A minibinder on the edge of a putative nickel-responsive regulator

The starting design is an 89-residue minibinder that lays its first strand alongside a strand of the target, a putative nickel-responsive regulator from unclassified Candidatus Bathyarchaeota, possibly just one domain of that protein. All structures and binding effects described here come from calculation, and none has been measured.

Target sequence: MTVISVSLTPELLERLDEFVARSGYSSRSEALRLAVRDSLAQYSLQGRQRGSVMATVTIISATRQSESHAGVMDLRNGFESLIFSNMHIHIEEGYCIEIFLVKGEAEKIMFFISRAKAVHGVREVNYTLTPLDQ

Starting binder sequence: GEDKYVEISIKVTKKQAKAFDRVLARFKGRGLSIEAYLRPAKGNPNLARLHILITPEDDDDDDDDDDEFLIDAAIPLFRLLQALLRRAR

Co-folded model of the target and the binder:
């Protein structure tokens, strides 16, 4: 068994201790071990996606940043063939929400998500994947 | 002018586009202006892209209720349009 040390903010440590108590884990180490295992399993599954997949991708950006607006437009135009549908919500003072439904080869979908995260001024990118090889 | 709006874009066949006209008509006149048009879809010549622009009707100057009303109407419409798309293949 290998022992390591990790640094957590006080806030994150408090949340971890609440999770340990509520989940019935015996220790911080047990909870962290399971969380790491689950994250690695999820990562491995994503790397094994093949064939056609569908994804819902939500992008949140600031309304007042012209670079983020232009970047999301470039994203839409550059990946139009993957985009099955999208909804753009524009709120005057606040942020924009862009919701994409994309379909294509898994590698291209992950590239699209990667490019979305790289757009300047994007605050958040969330996504879900659904395999379609039935 | 930074007007509030929702824009929806959906790849459709011509058959699906006609079905969507009836759905859009049901939302007309609910304090919303709805404009729709088709353009060619990139990557598949047998598909078109239906663009829908939803704005608050300009009865009065904007207030906070318009934001909530716009979003509350647009999301169910978007979901209904997507459901029709899945059914019609």
């Amino acid at each position: 068994m290998t022992v390591i040390s990790v640094s957590l903010t006080p806030e994150l440590l408090e949340r971890l201790d609440e999770f340990v108590a509520r989940s019935g884990y015996s220790s911080r180490s047990e909870a962290l071990r399971l969380a790491v295992r689950d994250s690695l399993a999820q990562y491995s599954l994503q790397g094994r996606q093949r064939g056609s997949v569908m994804a819902t991708v939500t992008i949140i950006s600031a309304t007042r940043q012209s670079e983020s607006h232009a970047g999301v437009m470039d994203l839409r135009n550059g990946f139009e063939s993957l985009i099955f549908s999208n909804m753009h919500i524009h709120i005057e003072e606040g942020y924009c929400i862009e919701i994409f439904l994309v379909k294509g080869e898994a590698e291209k979908i992950m590239f699209f998500i990667s490019r979305a995260k790289a757009v300047h001024g994007v605050r958040e990118v969330n996504y879900t994947l659904t395999p379609l090889d039935q | 002018g930074e007007d509030k709006y929702v824009e929806i874009s959906i790849k459709v066949t011509k058959k699906q586009a006609k079905a969507f006209d009836r759905v859009l008509a049901r939302f007309k006149g609910r304090g919303l202006s709805i404009e729709a048009y088709l353009r060619p879809a990139k990557g598949n010549p047998n598909l078109a892209r239906l663009h829908i622009l939803i704005t608050p009707e300009d009865d009065d100057d904007d207030d906070d209720d318009d934001d909530e009303f716009l979003i509350d109407a647009a999301i169910p419409l978007f979901r209904l349009l997507q459901a029709l798309l899945r059914r019609a293949r």

Binder residues Y5, E7, S9 and K11 make backbone hydrogen bonds to target H90, H88, N86 and F84, respectively. Between them, V6, I8 and I10 rest against target I89, M87 and S85. The binder's second helix covers the same stretch with D67, I71, F78, Q82 and L85, while its K42 and R49 meet target E80. Each step mutates the parent, meaning the best binder so far.

The first step, I10V, is predicted to be harmless but no improvement. Valine is one carbon shorter and equally suited to a strand, and it keeps the contact with target S85 while also touching F84. In the helix, F78 reaches target L101, but I71 loses target I89 and Q82 loses its hydrogen bond to S85. The parent stays.

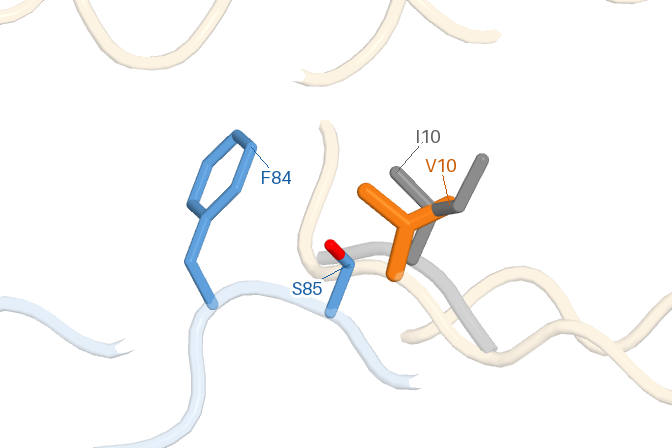
I10V beside target F84 and S85, with the old side chain gray, the new one orange and target residues blue. Only one of the repeated predictions is pictured each time, with dashes for its possible hydrogen bonds; the text follows the consensus of the predictions, so the two can differ.

With R39K/F78L, predicted affinity decreases. Position 39, in the second strand, has no lasting target contact with either side chain. In the helix, leucine keeps target M87 and picks up I99 but gives up N86, and binder K4, I71 and Q82 each lose a contact. The missing aromatic ring is the likelier cause, though the pair does not separate the two.

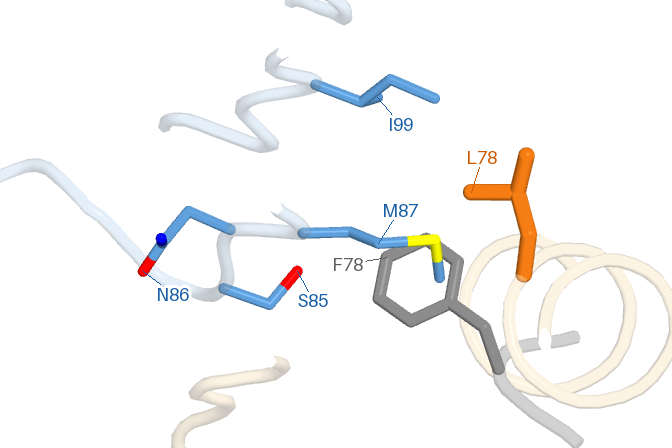
F78L with target S85, N86, M87 and I99.

V6L/I8D is computed to be strongly unfavorable, and the binder no longer finds a reliable placement. In the parent both residues lie against target M87, and V6 also meets I89. Aspartate would put a charge on that greasy surface, and leucine changes the shape of the fit. Either could contribute.

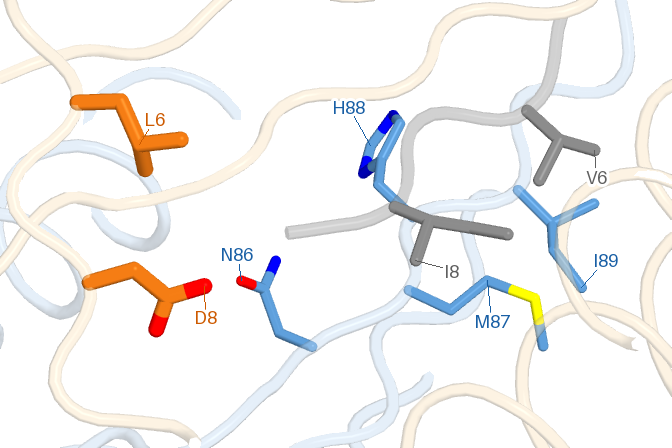
V6L/I8D overlaid on the parent's pose, with target N86, M87, H88 and I89.

Next comes E2R/D67E, and predicted affinity increases. Loop position 2 only grazes the target before and after. In the helix, E67 keeps the contact with target I91 and, being one methylene longer, also lies against Y95 and hydrogen bonds to it. Binder D3 now pairs its backbone with target E92, and K4 shifts from E92 to I91, which I71 releases. The added reach and longer strand pairing plausibly explain the gain, without crediting either mutation alone. Both are carried forward.

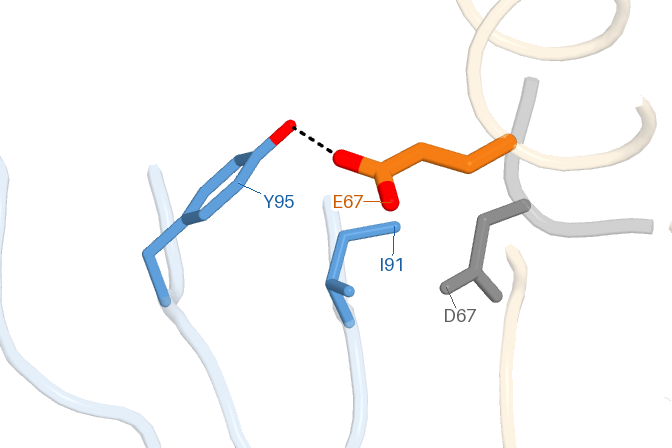
D67E with target I91 and Y95.

R79E, in the second helix, is predicted to be helpful and joins the parent. Neither side chain holds a contact with the target, so the contacts offer no explanation. The charge reversal may act on the binder's own fold or at longer range.

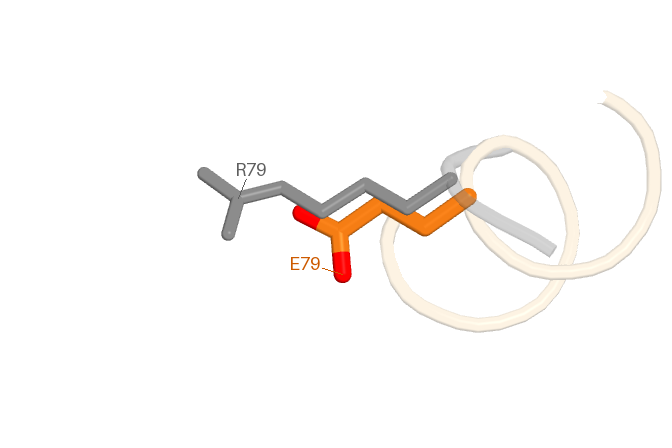
R79E, with no target residue near enough to be drawn.

For I10V/A74T, predicted affinity decreases sharply, and no dependable complex is modelled. In the parent, I10 rests on target S85 and helix residue A74 just brushes M87. Since the valine was tolerated earlier, suspicion falls on threonine, whose branched side chain is awkward in a helix and may crowd the space beside M87.

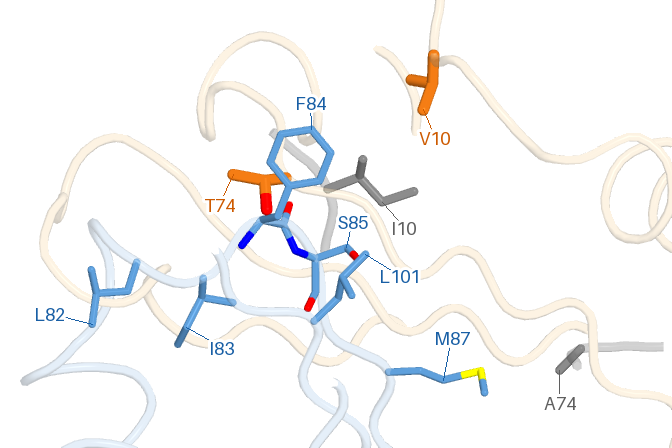
I10V/A74T superimposed on the parent's pose, with target F84, S85, M87 and L101 among the residues shown.

D3R leaves predicted affinity essentially unchanged. Arginine in this loop preserves the backbone hydrogen bond to target E92 and adds packing and a salt bridge with it. Exposed ion pairs compete with water, which may be why this one earns nothing. D3 stays.

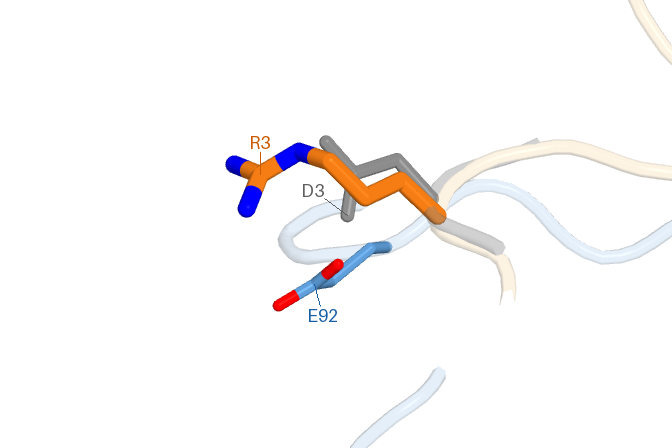
D3R next to target E92.

K4V/F78R is predicted to be very harmful, leaving the binder's position uncertain. The parent's K4 lies on target I91, and its F78 spans S85, N86 and M87. Arginine would bring a charge into a site filled by a nonpolar ring, a likely problem, although the valine may share the blame.

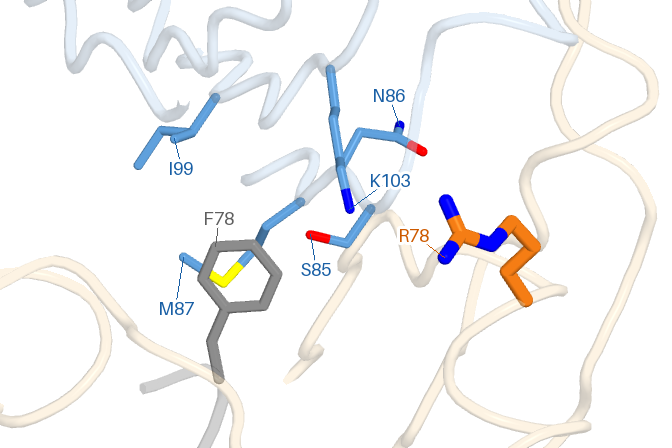
F78R placed on the parent's pose, with target S85, N86, M87, I99 and K103.

I10V alone, now on the current parent, is again computed to be neutral and is not adopted. Valine meets target S85 just as isoleucine does. This points more firmly to A74T, alone or in combination with the valine, as the trouble in that pair.

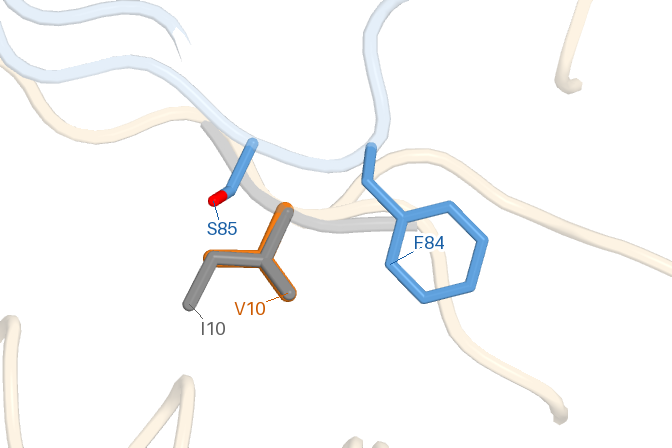
I10V with target F84 and S85.

When K4V is made by itself, predicted affinity decreases. Lysine packs against target I91, whereas valine only skims H90 and I91, and a new salt bridge from binder E7 to target R76 does not compensate. The complex still holds together, so F78R probably contributed to the larger loss with K4V/F78R.

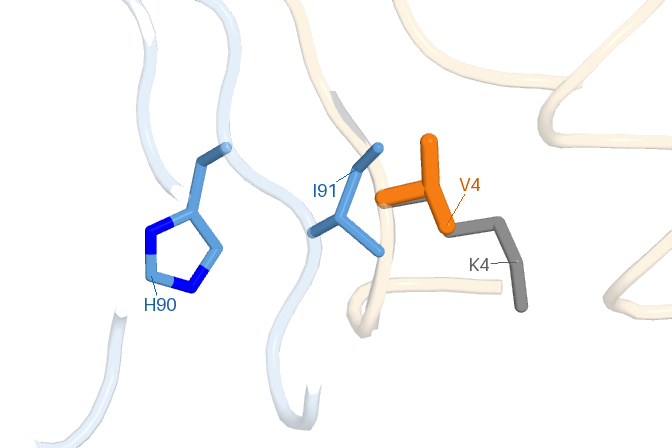
K4V near target H90 and I91.

R86L, near the end of the second helix, is computed to be favorable. Arginine scarcely reaches target M54, while leucine settles against it. A nonpolar, helix-friendly side chain is a natural partner for methionine and probably extends the hydrophobic interface. This variant becomes the parent.

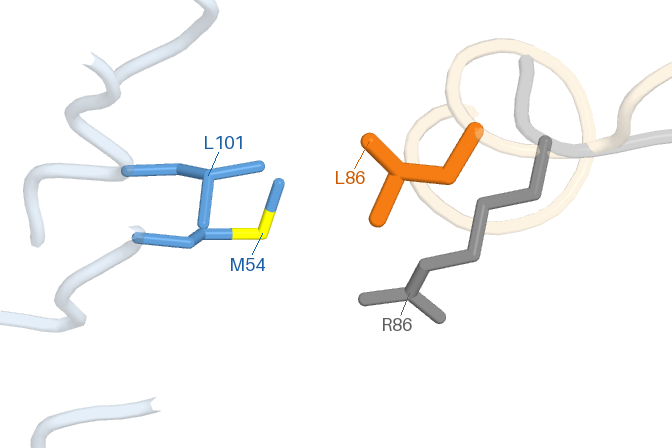
R86L with target M54 and L101.

The step to D66I is predicted to be harmful. Neither residue at this helix position makes a steady target contact, so the interface does not account for the loss. Isoleucine may simply leave a hydrophobic group exposed where aspartate is comfortable.

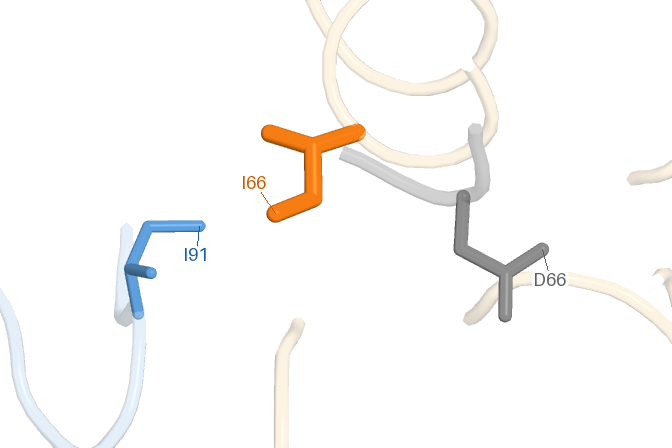
D66I near target I91, with the old binder overlaid on the new pose.

K11L is predicted to be harmless, without displacing the parent. Leucine gives up the lysine's hydrogen bond to the backbone of target S81 but retains both packing and backbone pairing with F84. At this end of the strand, the charged tip appears dispensable.

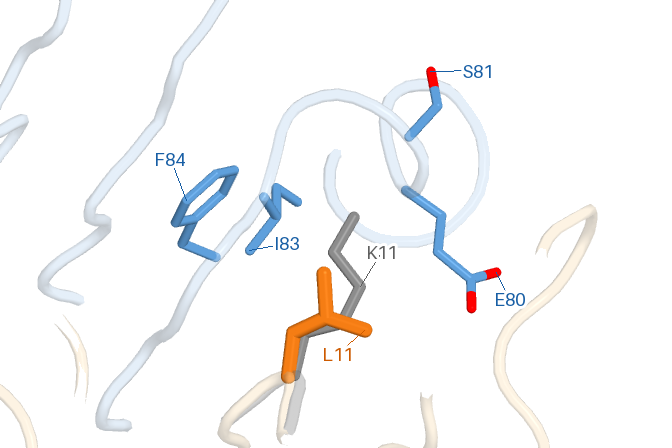
K11L with target E80, S81, I83 and F84.

With D3R/L77W, predicted affinity hardly moves. R3 again forms its salt bridge with target E92. In the helix, L77 has no regular target contact, but tryptophan reaches M87 and I99 and hydrogen bonds to S85. Binder L70 gains target I89 and I91, and S9 gains a hydrogen bond to S85, while E67 loses both I91 and Y95. The interface seems to trade one set of contacts for another, and neither mutation is kept.

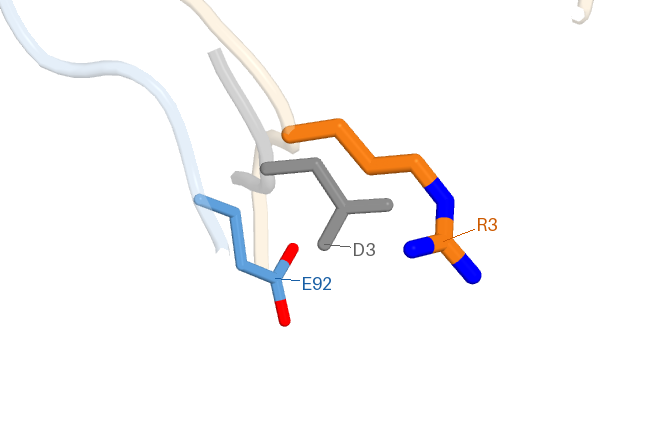
D3R beside target E92.

On its own in this parent, D3R is computed to be neutral once more. The salt bridge to target E92 returns on top of the backbone bond that aspartate already makes. That suggests L77W was also roughly neutral in the pair.

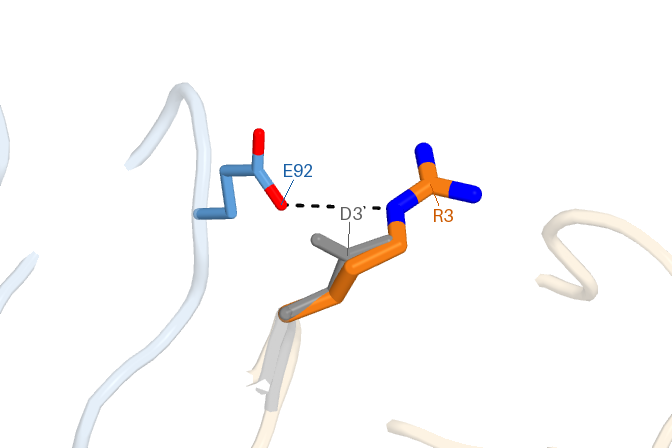
D3R with target E92.

K4V, repeated with L86 in place, is computed to be unfavorable. This time valine does pack against target I91, but binder E67 loses its hold on target Y95, and binder D3 sits close to the like-charged target E92. Across both single substitutions, lysine seems to offer more than contact with I91, perhaps through its length or its positive charge in an acidic neighborhood.

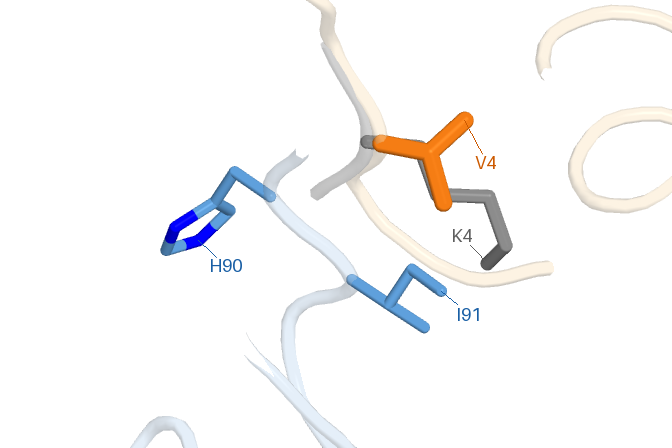
K4V with target H90 and I91.

F78A is predicted to be severely harmful, and the model cannot place the binder with confidence. The parent's ring covers target S85, N86, M87 and I99, an area that a methyl group cannot fill. This single mutation isolates F78 as important and, together with the leucine and arginine variants, suggests a need for a large hydrophobic side chain.

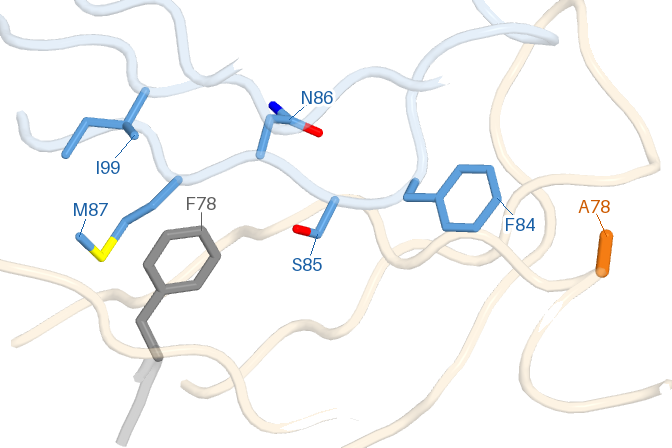
F78A overlaid on the parent's pose, with target F84, S85, N86, M87 and I99.

The best design overall is E2R/D67E/R79E/R86L. Its predicted affinity is far above that of the starting design, and its interface is modelled with confidence.

Final binder sequence: GRDKYVEISIKVTKKQAKAFDRVLARFKGRGLSIEAYLRPAKGNPNLARLHILITPEDDDDDDDDDEEFLIDAAIPLFELLQALLLRAR

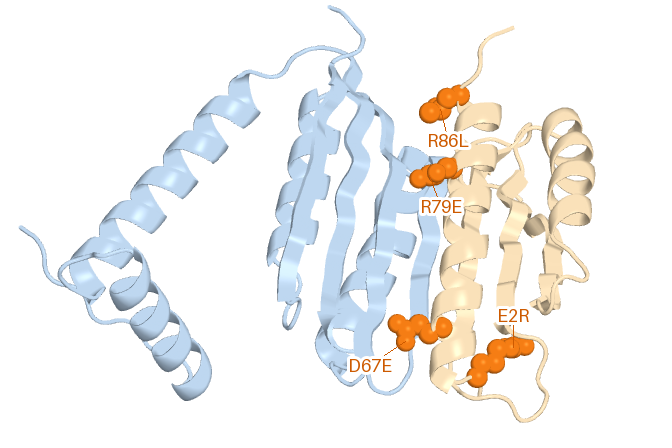
The final complex, with the target pale blue, the binder pale orange and side chains that differ from the start as orange spheres.

The predictions favor a binder that pairs its backbone with target F84 through E92, using positions 3, 5, 7, 9 and 11, and covers the adjoining hydrophobic surface. They favor keeping nonpolar V6 and I8 against target M87 and I89, a large aromatic F78 over M87 and I99, and probably a small residue at 74. At the margins they prefer leucine at 86 for target M54, lysine over valine at 4, and glutamate at 67 reaching target Y95, though that was only tried alongside E2R. Binder R49 holds target E80 in both the starting and final designs but was never varied. Away from direct contact, glutamate is preferred at 79 and aspartate at 66.

Binder positions 3, 10 and 11 accept the substitutions tried, and an extra salt bridge to target E92 brings no predicted gain. The changes to avoid are shrinking F78 and, on the evidence of paired mutations, putting a charge at 8 or 78 or a branched residue at 74.